Designing a nanobody against a Stentor autophagy-related protein

Our target was an autophagy-related protein from the ciliate Stentor coeruleus, with this sequence: MWKFKEDHTLDERKKEVGKIARFWPDKIPMVLEKFKNSRLDNIPKAKLLCPRTYSFFQFISCLRTKLKLDSKQALYVFANEKQLVTGDKSILELYEECKDEDGFLYLKYCEHETLGCNYNLSSE

The binder was a nanobody, which began as: EVQLVESGGGQVETGGSLRLSCQASGSTFEDYEPAWFRQRPGKEREFVATIAPGGTRTTYGSSVKGRFTISRDNAKSTVYLQMNSLKPEDTAVYYCYAFDIFDYSWGQGTQVTVSS

Computed backbone of the complex, before any changes:
Amino acid sequence: MWKFKEDHTLDERKKEVGKIARFWPDKIPMVLEKFKNSRLDNIPKAKLLCPRTYSFFQFISCLRTKLKLDSKQALYVFANEKQLVTGDKSILELYEECKDEDGFLYLKYCEHETLGCNYNLSSE
Amino acid sequence: EVQLVESGGGQVETGGSLRLSCQASGSTFEDYEPAWFRQRPGKEREFVATIAPGGTRTTYGSSVKGRFTISRDNAKSTVYLQMNSLKPEDTAVYYCYAFDIFDYSWGQGTQVTVSS
Repeated sequence: MWKFKEDHTLDERKKEVGKIARFWPDKIPMVLEKFKNSRLDNIPKAKLLCPRTYSFFQFISCLRTKLKLDSKQALYVFANEKQLVTGDKSILELYEECKDEDGFLYLKYCEHETLGCNYNLSSE
Repeated sequence: EVQLVESGGGQVETGGSLRLSCQASGSTFEDYEPAWFRQRPGKEREFVATIAPGGTRTTYGSSVKGRFTISRDNAKSTVYLQMNSLKPEDTAVYYCYAFDIFDYSWGQGTQVTVSS
């Protein structure tokens, strides 16, 4: 479940992706949310723009820095709440494989390797 | 978070040149991808130019390509927009924008007026 989808209709989300493509043509539109039961910090903004040239490793490195994680602290990222993302993909490859019908790439993060961070009520 | 201050706007005659500056503070500038946008009277804000964090790739809006040049000086945390061969339709408020994945900011804008 995504707070961003609860707050915005499909048409609104599609229009926003259209604006992003016009103003930031070299960025990938993303929504990043924390799994509900994660003890990690929230990021201040769920809607993100990631350079098309980034690898997923680069994205994770930036996210770890933003969350102030050291090397001992675990971080896992899931596409569409279900698919653990491996680090060898580019952001563009991930986007093309996993983008939503609205045009955003939806990611969730937590400190557990299991789906949903003990948040498995609707997707095991 | 990054804070941005534009300068270098003003009035210039058709065919003239101006150089806009945007000073960034509050964060590591070299990680940001800066851009210039403008808002012409009665129009929506439109893209002008961007430059990659490493300075190796630039992209321009079609209406300014060949006349405007974006550059950056990471040691001074500054982005420049060199505007040559200015036309009355370049009259606008020019905005600096800086972006990384998790943080972005707009400057307050600087007015450029090109007289005939």

The site on the target combined aromatic residues, including Phe23, Trp24 and Phe59, a hydrophobic strand from Leu48 to Cys50, and the charges of Asp26, Lys27, Lys45 and Lys66. Numbering is sequential along each chain and follows no antibody scheme. Every structure and outcome here came from computation rather than measurement. Each variant was built on the best design up to that point, which I'll call the working design.

We began with Phe102Tyr in the binder's CDR3 loop, where there were no contacts to describe because the starting design had no reliable placement on the target. The Phe102Tyr variant was predicted to be a weaker binder than the start. It could not be placed either, so contacts offered no explanation.

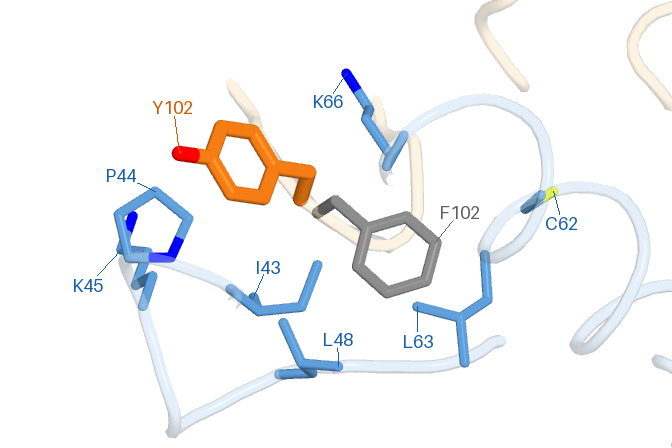
Phe102Tyr, with the old side chain in gray, the new one in orange, and target residues, including Leu48, Leu63 and Lys66, in blue. Dashes in these pictures mark polar contacts in a single prediction; only those that persist from model to model count as bonds in the text.

Tyr104Asp replaced a ring in the same unplaced loop with a small acid. Following this mutation, the nanobody was predicted to bind far more strongly. It now took up a defined position, with Asp104 against the target's Lys45, so a negative charge probably suited this lysine-rich surface. This became the working design.

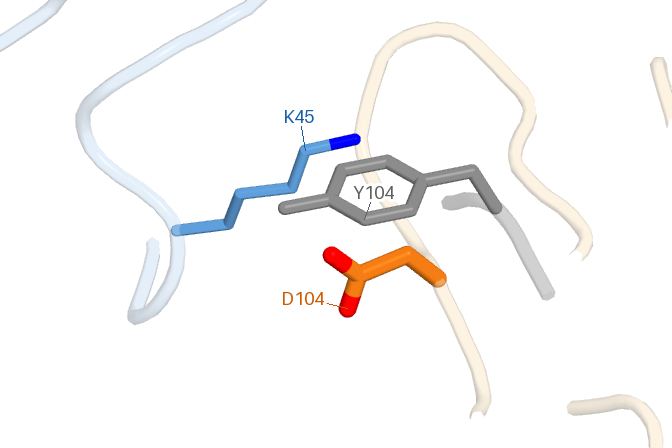
Tyr104Asp beside the target's Lys45.

Ala52Asn changed a CDR2 residue that had no consistent contact with the target. Here, predicted binding stayed about where it was, and the mutation was left behind. The asparagine found no partner either, and the small contact shifts elsewhere apparently had little net effect.

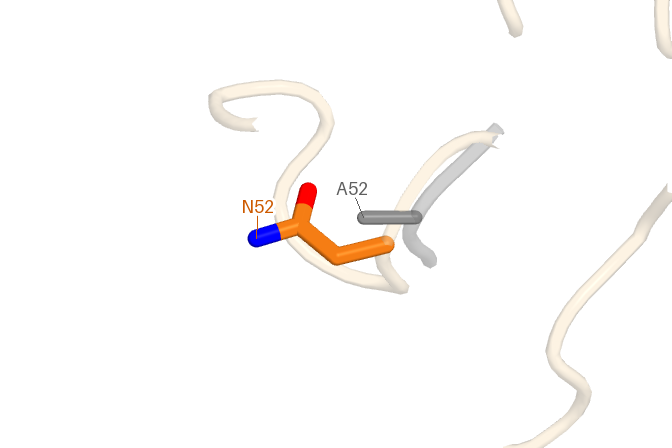
Ala52Asn, with no target residue near enough to show.

In CDR1, Glu33Asp shortened an acid that formed a salt bridge with the target's Lys27, touched and hydrogen-bonded to Trp24, and lay near the like-charged Asp26. This variant was a stronger predicted binder and became the working design. Asp33 kept the bridge, stayed near Asp26 and gave up Trp24. The contacts alone did not explain the gain, though a shorter side chain may have held the bridge at less cost in flexibility.

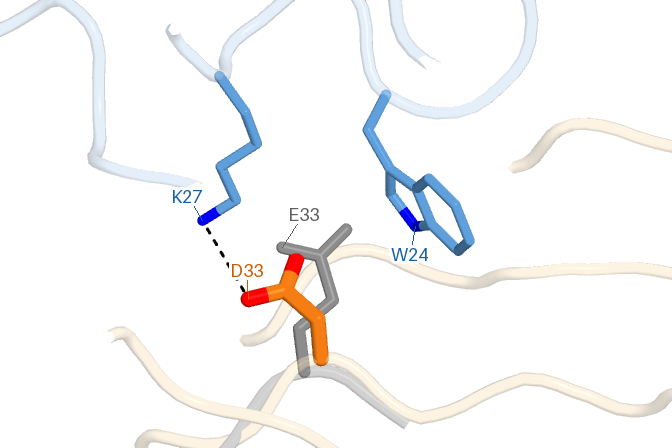
Glu33Asp with the target's Trp24 and Lys27.

Back in CDR3, Phe99Leu removed a ring that rested on the target's Trp24, Lys27 and Leu49. After this change, modelled binding was much weaker. Leucine no longer reached Lys27, and the binder's Thr50 lost its packing against the target's Trp24. In this setting, the smaller residue seemed to leave the interface underfilled.

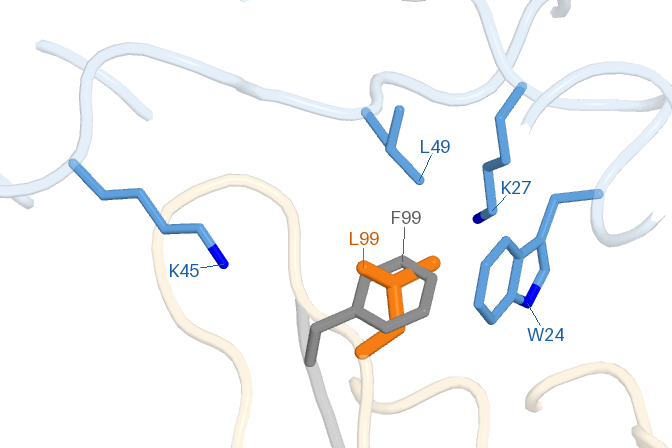
Phe99Leu among the target's Trp24, Lys27 and Leu49.

Phe99Tyr added a hydroxyl to that same ring. With this mutation, predicted binding got much worse. Tyrosine hydrogen-bonded to the backbone of the target's Leu49 but left Trp24 and Lys27, and the binder's Thr50 also let go of Trp24. Accommodating the hydroxyl may have pulled the ring out of place.

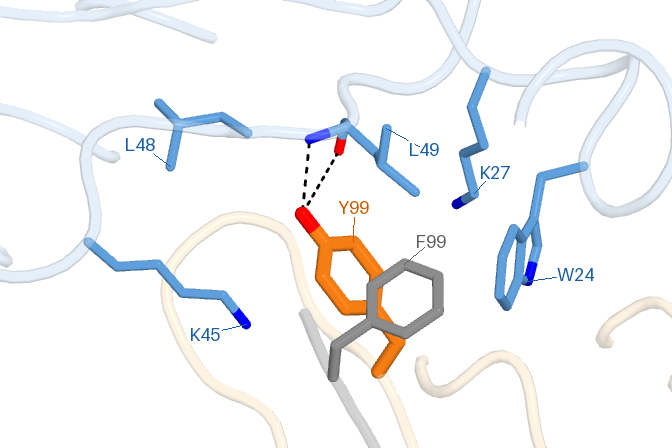
Phe99Tyr among the target's Trp24, Lys27, Leu48 and Leu49.

Asp103Gly removed a CDR3 side chain that made a salt bridge with the target's Lys66. The variant was predicted to be a weaker binder than the working design. Glycine made no lasting contact, and a new bridge from the binder's Asp104 to the target's Lys45 apparently could not make up the loss.

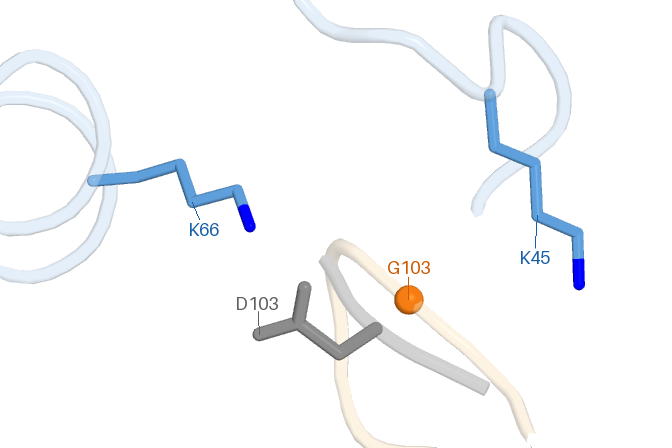
Asp103Gly with the target's Lys45 and Lys66.

Asp33Gly did the same to the CDR1 acid paired with the target's Lys27. Following this mutation, the nanobody was expected to bind far more weakly. Glycine only grazed the target's Trp24 and Lys27. Despite some new packing elsewhere, the missing bridge, and perhaps a floppier loop, seemed to dominate.

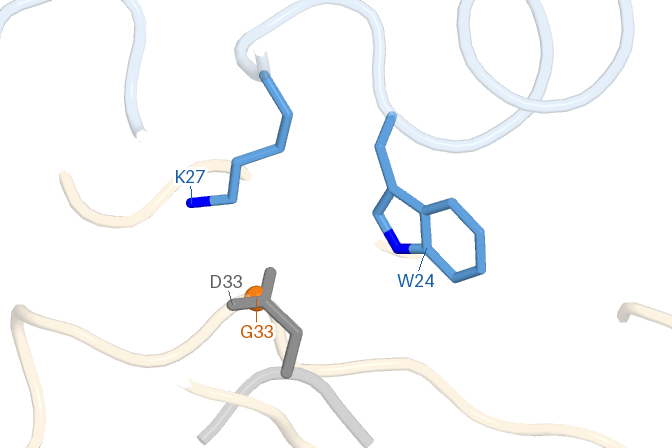
Asp33Gly with the target's Trp24 and Lys27.

Ile101Tyr altered a CDR3 residue that lay against the target's Leu48, Cys50, Pro51 and Tyr54. In this case, computed binding got much worse, and the nanobody could no longer be placed reliably. A long ring with a polar tip probably did not fit where the compact isoleucine had.

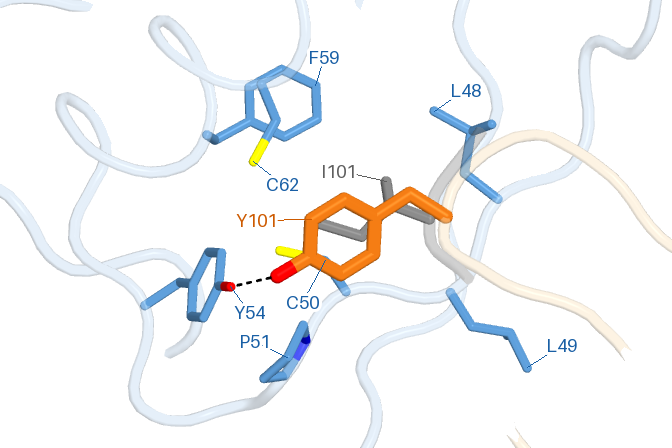
Ile101Tyr near the target's Leu48, Cys50, Pro51 and Tyr54.

Next door, Phe102Val shrank a residue nestled among the target's Leu48, Phe59, Cys62, Leu63 and Lys66. The valine variant was a weaker predicted binder. Of those partners it kept only Lys66, which suggested that it was too short to fill this hydrophobic pocket.

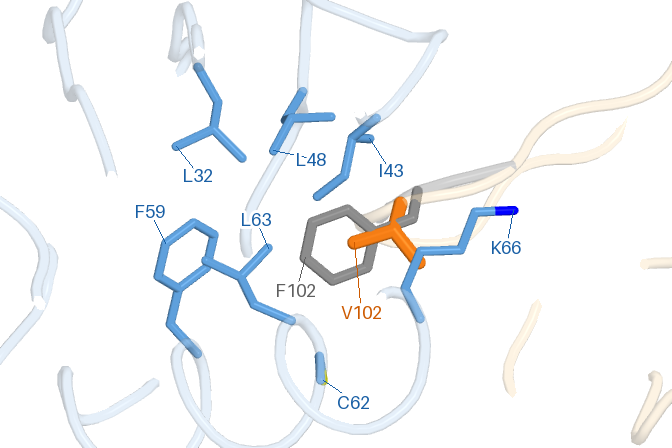
Phe102Val with the target's Leu48, Phe59, Cys62, Leu63 and Lys66.

One variant combined Asp33Phe, Phe99Lys, Ile101Phe and Asp103Thr. The two acids had paired with the target's Lys27 and Lys66, while the two hydrophobic residues had covered its Trp24 and the strand around Leu49. After these mutations, predicted binding was far weaker, with no dependable placement. Losing two bridges and adding a positive charge near lysines were plausible causes, but no one mutation could be blamed.

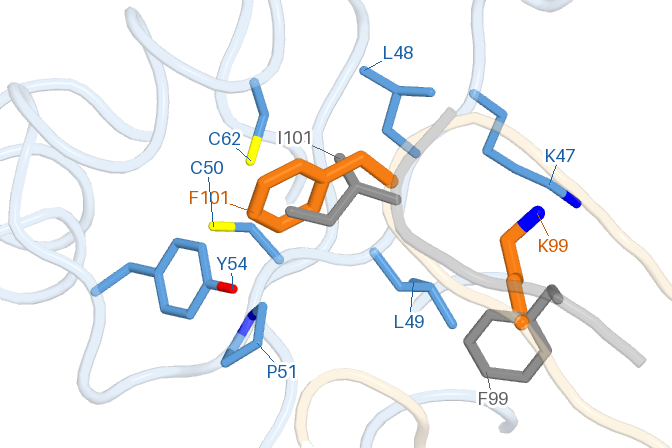
Ile101Phe and Phe99Lys near the target's Leu48, Leu49, Cys50 and Tyr54.

Asp103Ile put a hydrophobic residue in place of the acid paired with the target's Lys66. With isoleucine there, modelled binding got much worse. It merely brushed the target's Lys45 and Lys66. Together with the glycine result, this suggested that the charge was what mattered here.

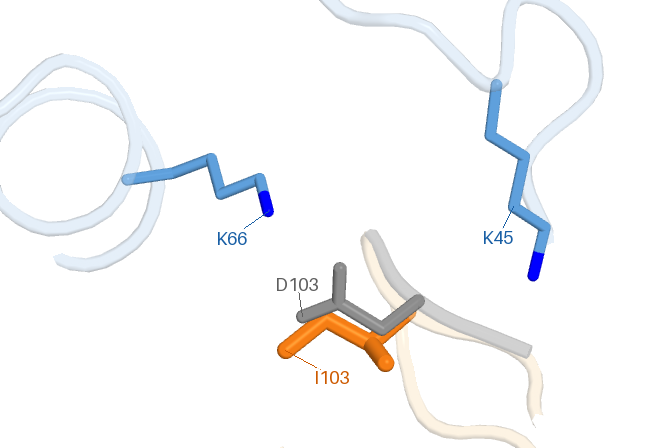
Asp103Ile with the target's Lys45 and Lys66.

Phe102Leu returned to the ring in the target's pocket around Phe59 and Leu63. This variant was computed to be a weaker binder than the working design. Leucine kept most of the ring's partners but missed Phe59, and the binder's Ile101 shifted its contacts. Being hydrophobic was apparently not enough without the right shape.

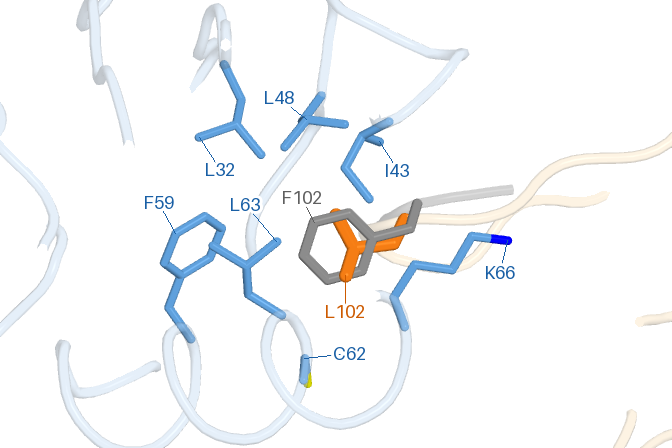
Phe102Leu with the target's Leu48, Phe59, Cys62 and Leu63.

Then Thr50Lys, Phe99Tyr, Ile101Thr and Phe102Leu came together. Thr50, in CDR2, had touched and hydrogen-bonded to the target's Trp24, and the other three had covered that tryptophan, the strand and the pocket. Following these mutations, the nanobody was predicted to bind far more weakly, and its position became uncertain. Phe99Tyr and Phe102Leu had each hurt alone, but the share of the other two was unknown.

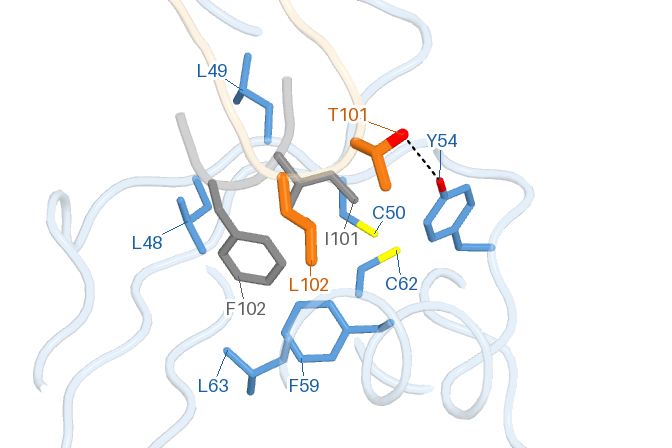
Phe102Leu and Ile101Thr near the target's Leu48, Cys50, Phe59 and Leu63.

Phe99Tyr, Ile101Val, Phe102Trp and Asp104Asn changed those same three CDR3 residues, plus the acid resting on the target's Lys45. For this combination, expected binding got much worse, again without a settled placement. Reshaping the hydrophobic face while removing a charge may have been too disruptive, though the effects could not be separated.

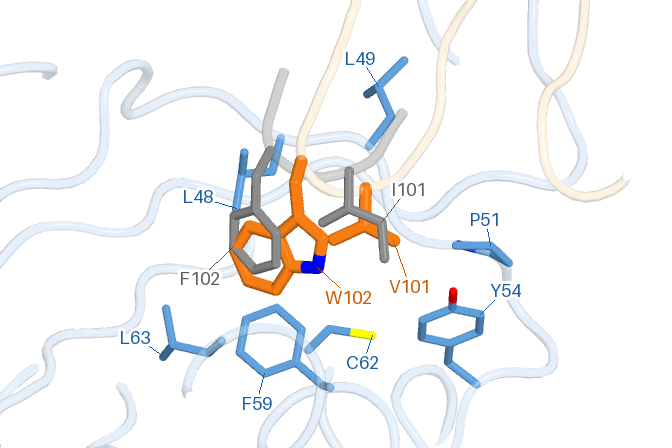
Phe102Trp and Ile101Val near the target's Leu48, Tyr54, Phe59 and Leu63.

Another variant carried Pro34Leu, Ala52Asn, Phe99Leu and Asp100Leu. The binder's Pro34 and Ala52 had no regular partners, Phe99 lay on the target's Trp24, Lys27 and Leu49, and the backbone of Asp100 hydrogen-bonded to the target's Lys45. This variant was a stronger predicted binder, and all four mutations entered the working design.

Leu34 and Leu100 made no persistent contact, Asn52 just skimmed the target's Asp26, and Leu99 sat on its Trp24 and Leu49. The binder's Asp33 and Ala35 now packed against Trp24, and Asp33 against Lys27 as well, although Thr50 lost its hydrogen bond to that tryptophan. Remember that Phe99Leu alone had been very costly and Ala52Asn about neutral in an earlier background. Perhaps the loops resettled so that CDR1 covered for the missing ring, but no single mutation could take the credit.

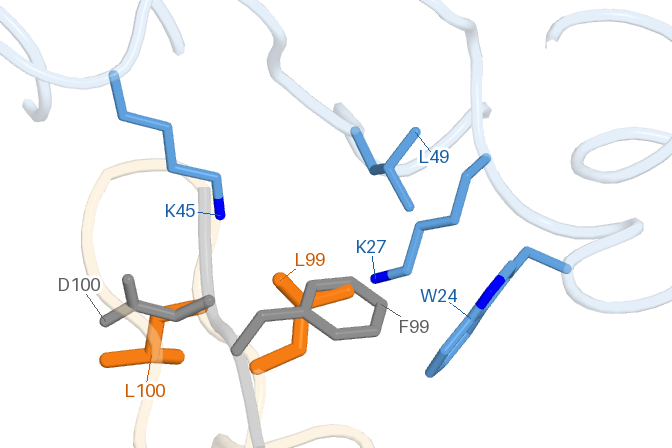
Phe99Leu and Asp100Leu with the target's Trp24, Lys27, Lys45 and Leu49.

On this new background, Asp33Phe replaced the acid that touched the target's Trp24 and bridged to its Lys27. After the swap, predicted binding was far weaker. The ring lay on the target's Asp26, Lys27 and Pro51, but the bridge was gone, and the binder's Thr50 and Thr59 lost their hydrogen bonds to the backbone of the target's Phe23. Lost charge and added bulk probably both contributed.

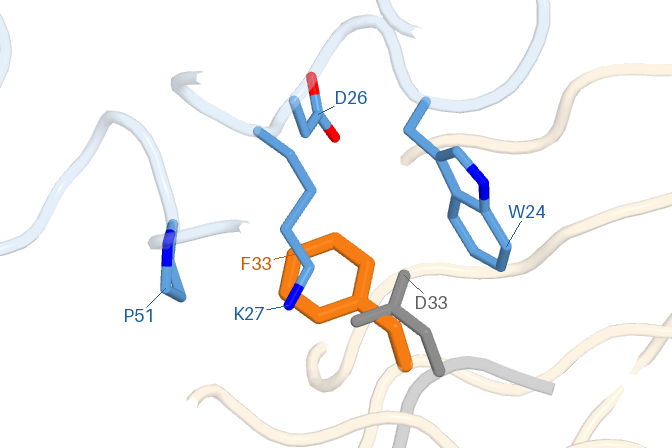
Asp33Phe with the target's Trp24, Asp26, Lys27 and Pro51.

Phe102Trp enlarged the ring in the pocket, which by now also reached the target's Leu32 and Ile43. As for this mutation, modelled binding got worse. Tryptophan kept every partner except Ile43, but the binder's Ile101 traded the target's Cys50 and Phe59 for Leu48, Tyr54 and a backbone hydrogen bond with Leu49. The larger ring may have nudged the loop out of its preferred seat.

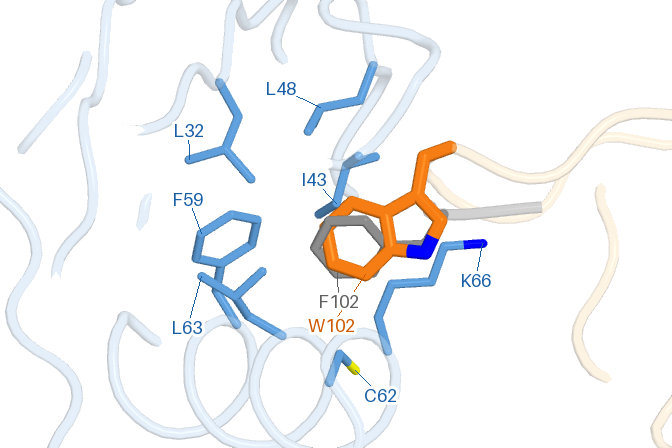
Phe102Trp with the target's Leu32, Ile43, Leu48, Phe59 and Leu63.

The best design overall therefore carried Glu33Asp, Pro34Leu, Ala52Asn, Phe99Leu, Asp100Leu and Tyr104Asp. It had a confidently modelled interface and was predicted to bind far better than the start. Its sequence was: EVQLVESGGGQVETGGSLRLSCQASGSTFEDYDLAWFRQRPGKEREFVATINPGGTRTTYGSSVKGRFTISRDNAKSTVYLQMNSLKPEDTAVYYCYALLIFDDSWGQGTQVTVSS

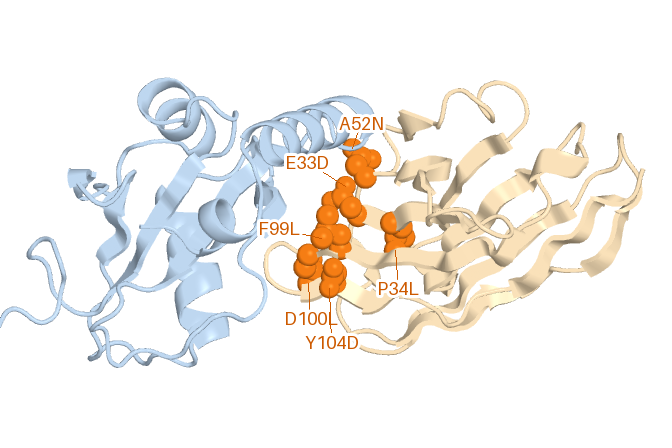
The final complex, with the target in pale blue, the binder in pale orange, and side chains that differ from the start as orange spheres.

So what did this target want? The predictions favored aspartates at binder positions 33, 103 and 104, facing the target's Lys27, Lys66 and Lys45 respectively. They favored phenylalanine at 102 for the hydrophobic pocket and a compact isoleucine at 101 beside it. Position 99 called for a nonpolar side chain against the target's Trp24 and Leu49, with leucine succeeding only alongside its companion mutations. The binder's Ala35, Phe47, Thr50, Thr59 and Tyr97 held the target's Phe23 and Trp24, while the binder's Arg57 paired with the target's Asp26. The predictions argued against removing the three acids, making 102 smaller or larger, or putting tyrosine at 99, 101 or 102.